# Side-chain edits in a minibinder against a Spo0A homolog

The target was a bacterial stage 0 sporulation protein A (Spo0A) homolog, possibly one domain of the full protein.

Target sequence: MKNNEEKKSTIRVLLADDHAVVRAGIRQFLERAGDIQVIGEASDGEMAVEMIERMAPDVAVLDIQMPKATGIEVSRVIRAHRWPIGVLILTSYDDDPYISAVLKTGANGYVLKTASPDEIIHAVRDVYQGKSVLDTEILPKVMAQIANPNPAPFYESLTDREIEILSLVARGLTNKVVGIKLKISDRTVQGHIARIFEKLQAASRTEAVMRGVSLGLIQLPEETLDHAITFEI

Starting minibinder, 82 residues: MEELRRKYEEEVRQFHEQYARWQAAILREHEAKPDPNSPAALRRYRTLLKIAGNMHEYNIRHAKEDYEEEYERRLREMEENQ

Backbone model:
């Protein structure tokens, strides 16, 4: 009988993808990684929600297009219930109409299904650790969506304070940490962020950051230029 | 050493057979679509083939790496026992 107490950091994954070949292959390479166990598989979004609630995985790996409920809808359910589950969305090039909606879900990671198995494995680990991941192959599409929204007839410019706050958010700092650095309350930071979202017509921190970059108001931290963007909310 | 090589070659053959089964399943799904020649259907078909190919390359690479590591380990043991 082996003593397995030292292997306490096995990442428990719920894998949801409606394509049997894709789901089987992803399971195989995730479990070959050595620190990941697929504890459940779902072929549609309704089953995914049921299994996530019952099994409480550490990470949900979700395809976007699934019967009964999309990966977007599953992600929203996870966040609405405040389940402490990392969400990694696997997308494909034919999911372009969903990219805007995906950014609004608050998922922790967004990676192409055509990414290498090594990249998907790393994304699962990063999401488990509370990091946000954006695949470098997806980044240009995200930037294009943000840079070329429907014409905004008018938007109000960000104040210097709002730019400062958005820059700190882009570094992955929490509202609490931002408040400490600026010597203002967490609630005051939340108020500023709400106005930033309104002015940038953004529904999420990720969208706000990327719009700020595309408008030339802020720059991404240098350490994210080598690979997927990583920041904390 | 001969046994190790045979096991490796059998594992690789099994992965090639699995890959062929994946490709056949992807083709069957594609052919069953109402309009398989539509741009959307063709993009999905090619995307699924790319995914399956990536998985196959990963499986083959790791089988080879596992074989080479074990081969070198056994060779070192044989040389130490000389």
């Amino acid at each position: 009988m082996k003593n397995n107490e030292e292997k306490k950091s096995t990442i428990r994954v719920l894998l949801a993808d409606d394509h049997a070949v894709v789901r089987a292959g992803i399971r195989q390479f995730l479990e070959r990684a050595g620190d990941i166990q697929v504890i459940g598989e779902a072929s549609d979004g309704e089953m995914a929600v049921e299994m996530i609630e019952r099994m409480a995985p550490d990470v949900a790996v979700l395809d976007i297009q699934m019967p009964k409920a999309t990966g977007i809808e599953v992600s929203r359910v996870i966040r609405a219930h405040r389940w402490p589950i990392g969400v990694l969305i696997l997308t494909s090039y034919d999911d372009d109409p969903y990219i805007s909606a995906v950014l609004k879900t608050g998922a922790n990671g967004y990676v192409l299904k055509t990414a290498s198995p090594d990249e998907i494995i790393h994304a699962v680990r990063d999401v488990y650790q509370g990091k946000s991941v954006l695949d470098t192959e997806i980044l240009p599409k995200v930037m294009a969506q943000i840079a070329n929204p429907n014409p905004a007839p008018f938007y109000e410019s960000l104040t210097d304070r709002e730019i400062e706050i958005l820059s700190l958010v882009a570094r992955g700092l929490t509202n609490k940490v931002v408040g400490i650095k600026l010597k203002i309350s967490d609630r005051t930071v939340q108020g500023h962020i709400a106005r930033i979202f309104e002015k940038l017509q953004a529904a999420s921190r990720t969208e706000a950051v990327m719009r700020g970059v595309s408008l030339g108001l802020i720059q991404l931290p240098e350490e994210t230029l080598d690979h997927a963007i990583t920041f904390e909310i | 050493m001969e046994e190790l090589r045979r096991k490796y070659e059998e594992e690789v053959r099994q992965f090639h057979e699995q890959y062929a089964r994946w490709q056949a399943a992807i083709l069957r799904e594609h052919e069953a679509k109402p309009d398989p020649n539509s741009p959307a259907a063709l993009r999905r078909y090619r995307t699924l083939l790319k995914i399956a190919g990536n998985m196959h390359e990963y499986n083959i690479r790791h089988a080879k790496e596992d074989y080479e590591e074990e081969y070198e380990r056994r060779l070192r043991e044989m040389e130490e026992n000389q």

On the target's helices, the site combined a nonpolar patch (Val21, Val22, Gly25, Ile26, Phe29, Pro117, Ile121) with polar Gln28, Arg32 and Asp118. Loops supplied His19, Ser92, Lys113, Thr114 and Ala115. The binder met this surface mainly with its second helix, joined by Trp22 and Glu29 from its first.

All structures and outcomes here were computed from models of the interface rather than measured. Each edit was made on the best design so far and compared with it.

## K50R

K50R, in the binder's second helix, was predicted to be neutral. Arginine lay against the target's Thr114 just as lysine had, suggesting that either long, positive side chain served. Lys50 stayed.

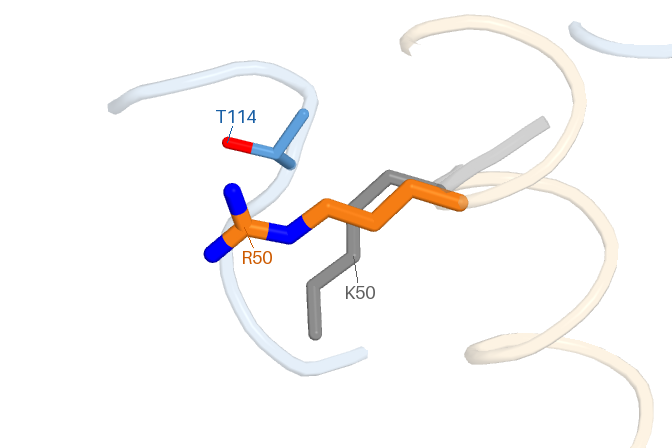
K50R beside target Thr114, with the old side chain gray, the new one orange and the target blue. Dashes in these pictures mark polar contacts in a single prediction; some don't hold up in repeat predictions, and the text doesn't count them.

## D66L

With D66L, predicted affinity was about the same. Asp66, farther along the second helix, only grazed the target's Arg32, as did leucine. Its charge seemed to matter little in this design, and the edit was not kept.

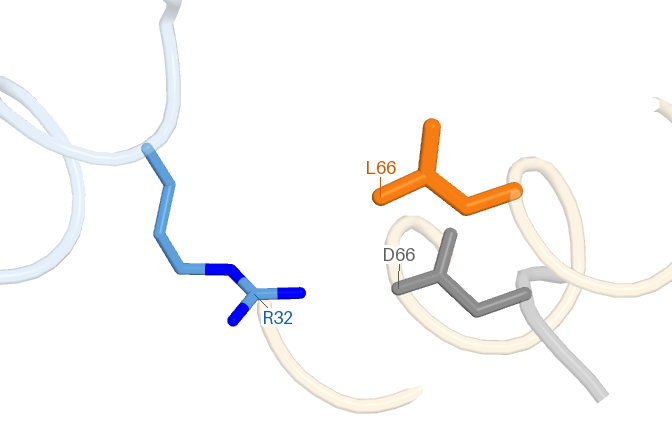
D66L near target Arg32.

## D66G

D66G also left predicted affinity essentially unchanged. Glycine, lacking a side chain, gave up the glancing contact with the target's Arg32 at no apparent cost. Asp66 remained.

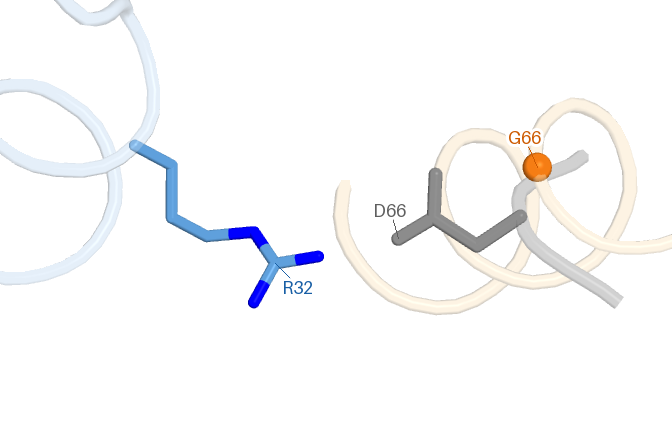
D66G near target Arg32.

## N54T

N54T sharply decreased predicted affinity. Asn54, in the second helix, had hydrogen-bonded to the backbone of the target's Thr114, whereas the variant could not be placed reliably on the target. Threonine is shorter and branches near the backbone, so it probably could not reproduce that bond.

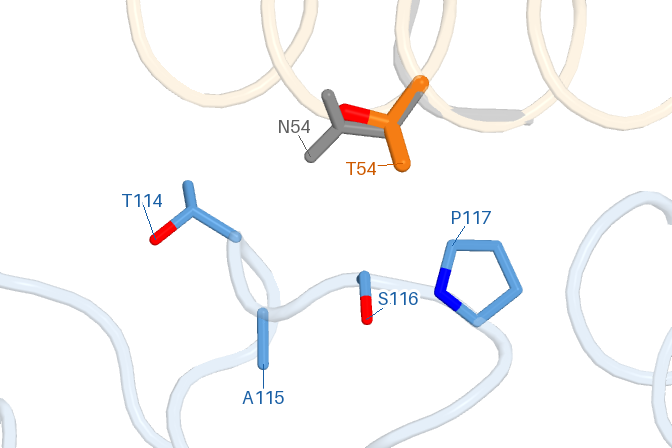
N54T laid onto the earlier design's pose, with target Thr114, Ala115, Ser116 and Pro117.

## N54S

The N54S design was expected to be a much weaker binder, and its placement was also uncertain. Serine is unbranched, so branching alone could not explain both results. More likely, neither short hydroxyl side chain matched the reach and geometry of the amide. Asn54 was retained.

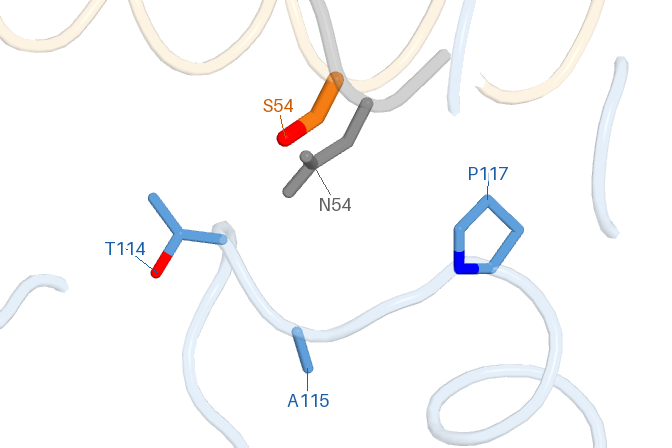
N54S with target Thr114, Ala115 and Pro117.

## H62W

H62W, in the second helix, was predicted to make little difference. Tryptophan rested against the target's Arg32 as histidine had, and binder Asn59 gained a hydrogen bond to that arginine. The larger ring and added bond brought no net advantage, so the starting design remained the best so far.

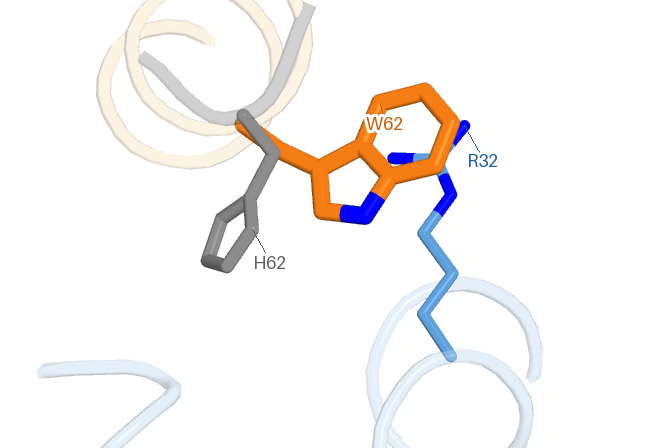
H62W beside target Arg32.

## H62E

Predicted affinity increased with H62E, and the edit was carried forward. Glutamate lay against the target's Arg32, as both rings had. Its negative charge plausibly complemented the arginine in a way that extra bulk did not, although no salt bridge between them was modelled.

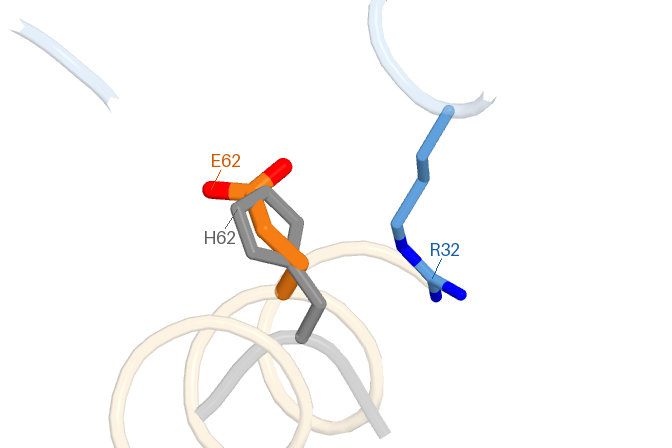
H62E beside target Arg32.

## A25E

A25E, in the first helix, was predicted to be beneficial and joined H62E in the best design so far. Alanine had only brushed the target's Val21, while glutamate settled against it, probably using the nonpolar carbons that precede its charged tip. Binder Asn59 also gained a hydrogen bond to the target's Gln28, so the benefit may not have been entirely local.

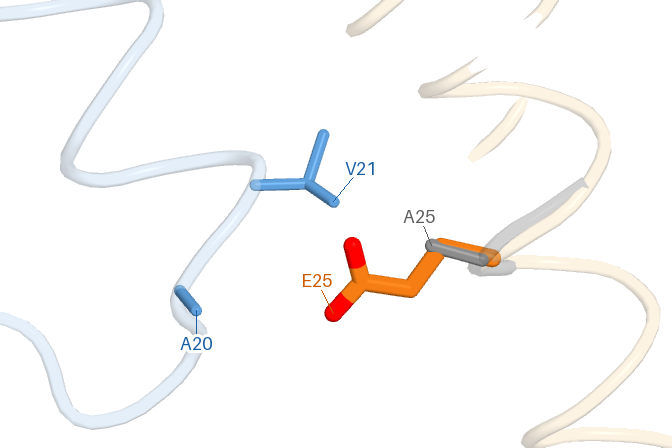
A25E with target Ala20 and Val21.

## E62Y

Predicted affinity was far lower after E62Y. Tyrosine still touched the target's Arg32, and the edit removed a negative charge close to the target's Asp118. However, binder Tyr58 lost contact with Asp118, and binder Asp66 lost a salt bridge it had by then formed with Arg32. Together with the histidine and tryptophan results, this suggested that an acid suited the neighborhood better than a ring. Glu62 stayed.

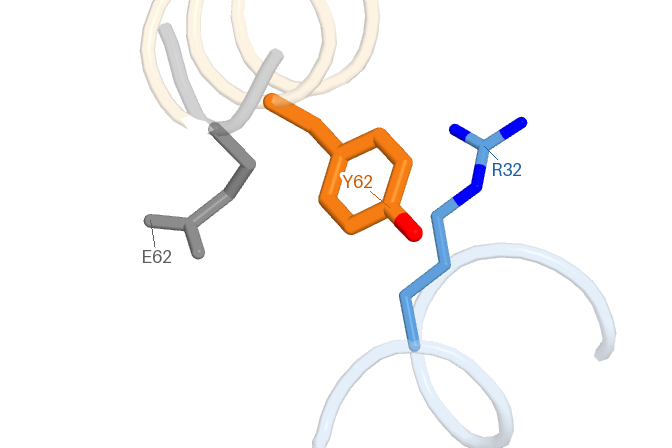
E62Y beside target Arg32.

## E29D

E29D, in the first helix, was predicted to be deleterious and was set aside. Glu29 had hydrogen-bonded to the target's His19, but aspartate made no consistent contact. The bond from binder Asn59 to target Gln28 also disappeared. Aspartate keeps the charge but is a carbon shorter, which pointed to reach as the problem.

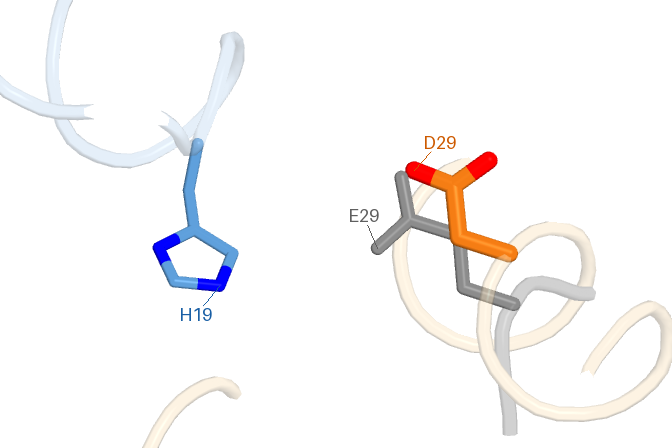
E29D near target His19.

## R61E

R61E caused a large decrease in predicted affinity. Arg61, in the second helix, had formed a salt bridge with the target's Asp118, and the variant had no dependable bound arrangement. Reversing the charge presumably turned attraction into repulsion, so Arg61 stayed. Neighboring binder positions 61 and 62 thus favored opposite charges, apparently because they faced different partners.

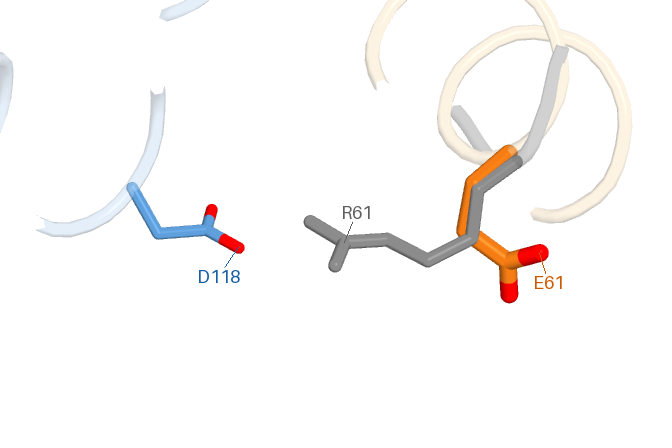
R61E laid onto the earlier design's pose, with target Asp118.

## L48F

The L48F design was expected to be a weaker binder. Leu48, in the second helix, had leaned on the target's His19, and phenylalanine reached both His19 and Val22. Yet binder Asn59 lost its hydrogen bond to target Gln28. The bulkier ring may have shifted the helix, gaining local contact at a cost elsewhere. Leucine was kept.

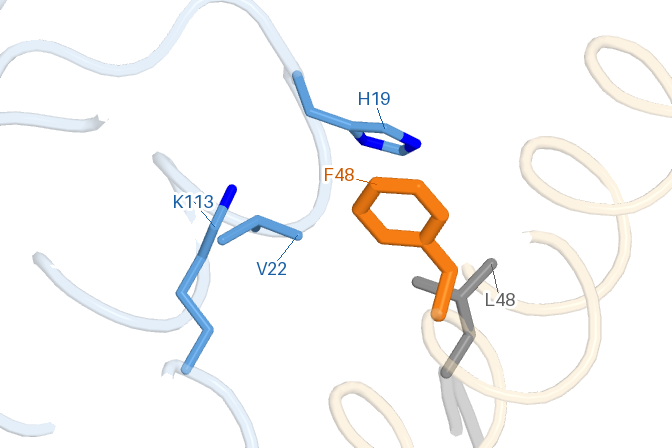
L48F with target His19, Val22 and Lys113.

## E29N

E29N was predicted to be strongly deleterious. Where Glu29 had bonded to the target's His19, the variant gave no trustworthy placement from which to read contacts. Asparagine is as short as aspartate and also uncharged, so both length and charge probably mattered. Glu29 remained.

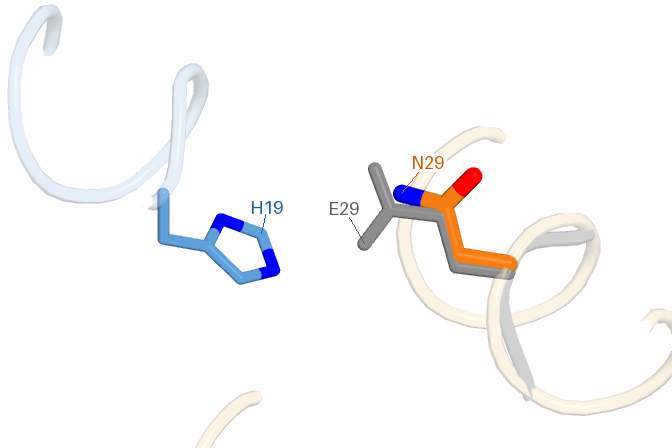
E29N laid onto the earlier design's pose, with target His19.

## A52I

A52I gave higher predicted affinity and was carried forward with H62E and A25E. Ala52, in the second helix, had made no lasting target contact, and isoleucine only skimmed the target's Val21. Binder Met55, however, now also reached target Ile26. The larger nonpolar side chain may have helped indirectly by adjusting the packing a helical turn away.

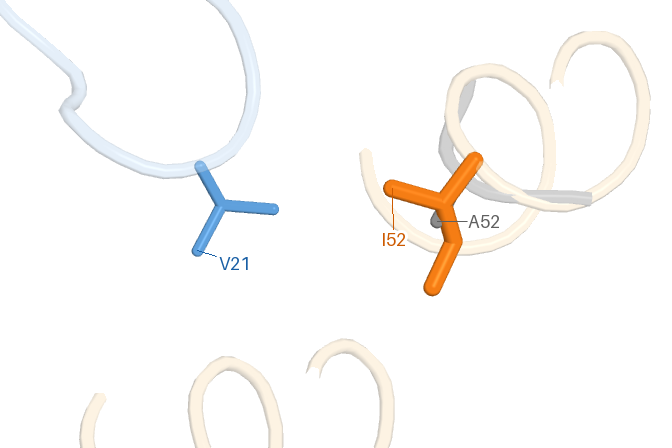
A52I near target Val21.

## R44M

Predicted affinity hardly moved with R44M, which was not kept. Arg44, in the second helix, had lightly contacted the target's His19 and Ser92. Methionine instead lay against target Tyr93, as binder Arg43 and Thr47 now did, while binder Glu29 lost its hydrogen bond to His19. The gains and the loss may have cancelled.

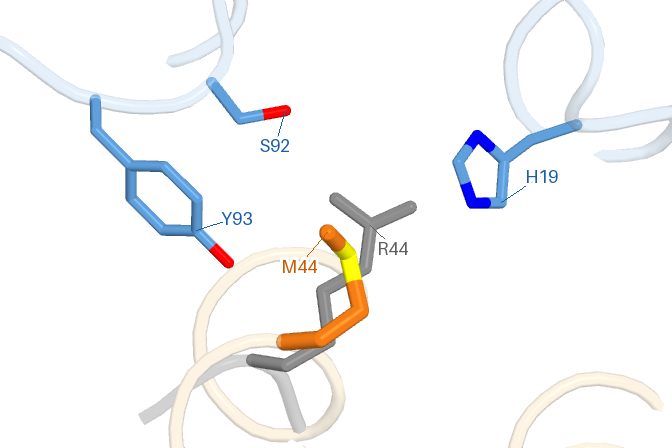
R44M with target His19, Ser92 and Tyr93.

## M55Y

M55Y, in the second helix, was predicted to be neutral. Tyrosine preserved methionine's contacts with the target's Gly25, Ile26 and Phe29, reached Pro117, and hydrogen-bonded to the backbone of Lys113. The contacts did not explain why these additions brought no gain. Met55 stayed.

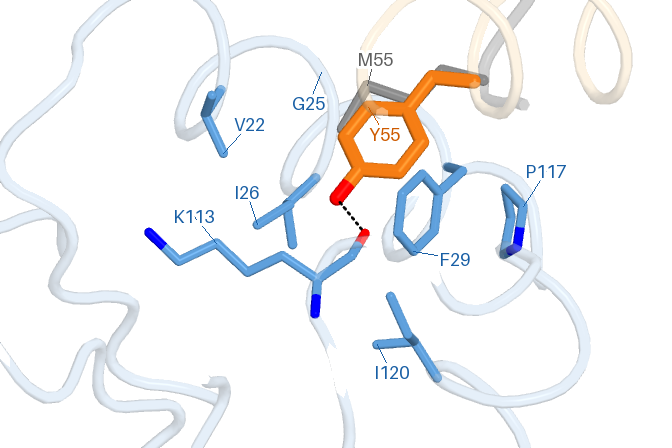
M55Y with target Val22, Gly25, Ile26, Phe29, Lys113, Pro117 and Ile120.

## The final design

The best design overall combined A25E, A52I and H62E. Its predicted affinity was far higher than that of the start, and its interface was modelled with confidence.

Final sequence: MEELRRKYEEEVRQFHEQYARWQAEILREHEAKPDPNSPAALRRYRTLLKIIGNMHEYNIREAKEDYEEEYERRLREMEENQ

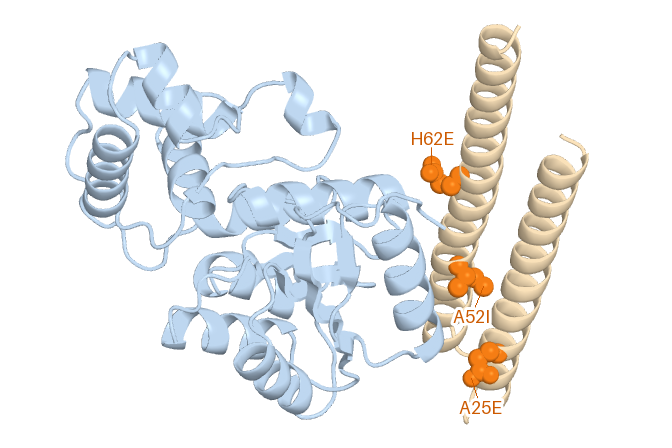
The final complex, with the target pale blue, the binder pale orange and the side chains changed by A25E, A52I and H62E as orange spheres.

## What this target wants from a binder

The predictions favored a nonpolar center bordered by well-matched polar groups. Binder Trp22, Ile51, Met55 and Tyr58 covered the target's nonpolar patch, although only Met55 was varied, and it tolerated tyrosine. Nearby, isoleucine at binder position 52 and glutamate at 25 were each preferred to alanine.

Three polar pairings were especially sensitive to editing: the amide of binder Asn54 with the target's Thr114 backbone, positive Arg61 with target Asp118, and long, acidic Glu29 with target His19. Beside target Arg32, the predictions favored glutamate at binder position 62. In the final model, binder Glu11 and Asp66 formed salt bridges with that arginine, while binder Gln18 and Asn59 hydrogen-bonded to target Gln28.

On the binder, the predictions argued against shorter side chains at 29 and 54, a negative charge at 61, and aromatic replacements for Leu48 or Glu62. Added contacts alone did not reliably raise predicted affinity, and the favored edits improved packing or charge matching while leaving the key polar pairings intact.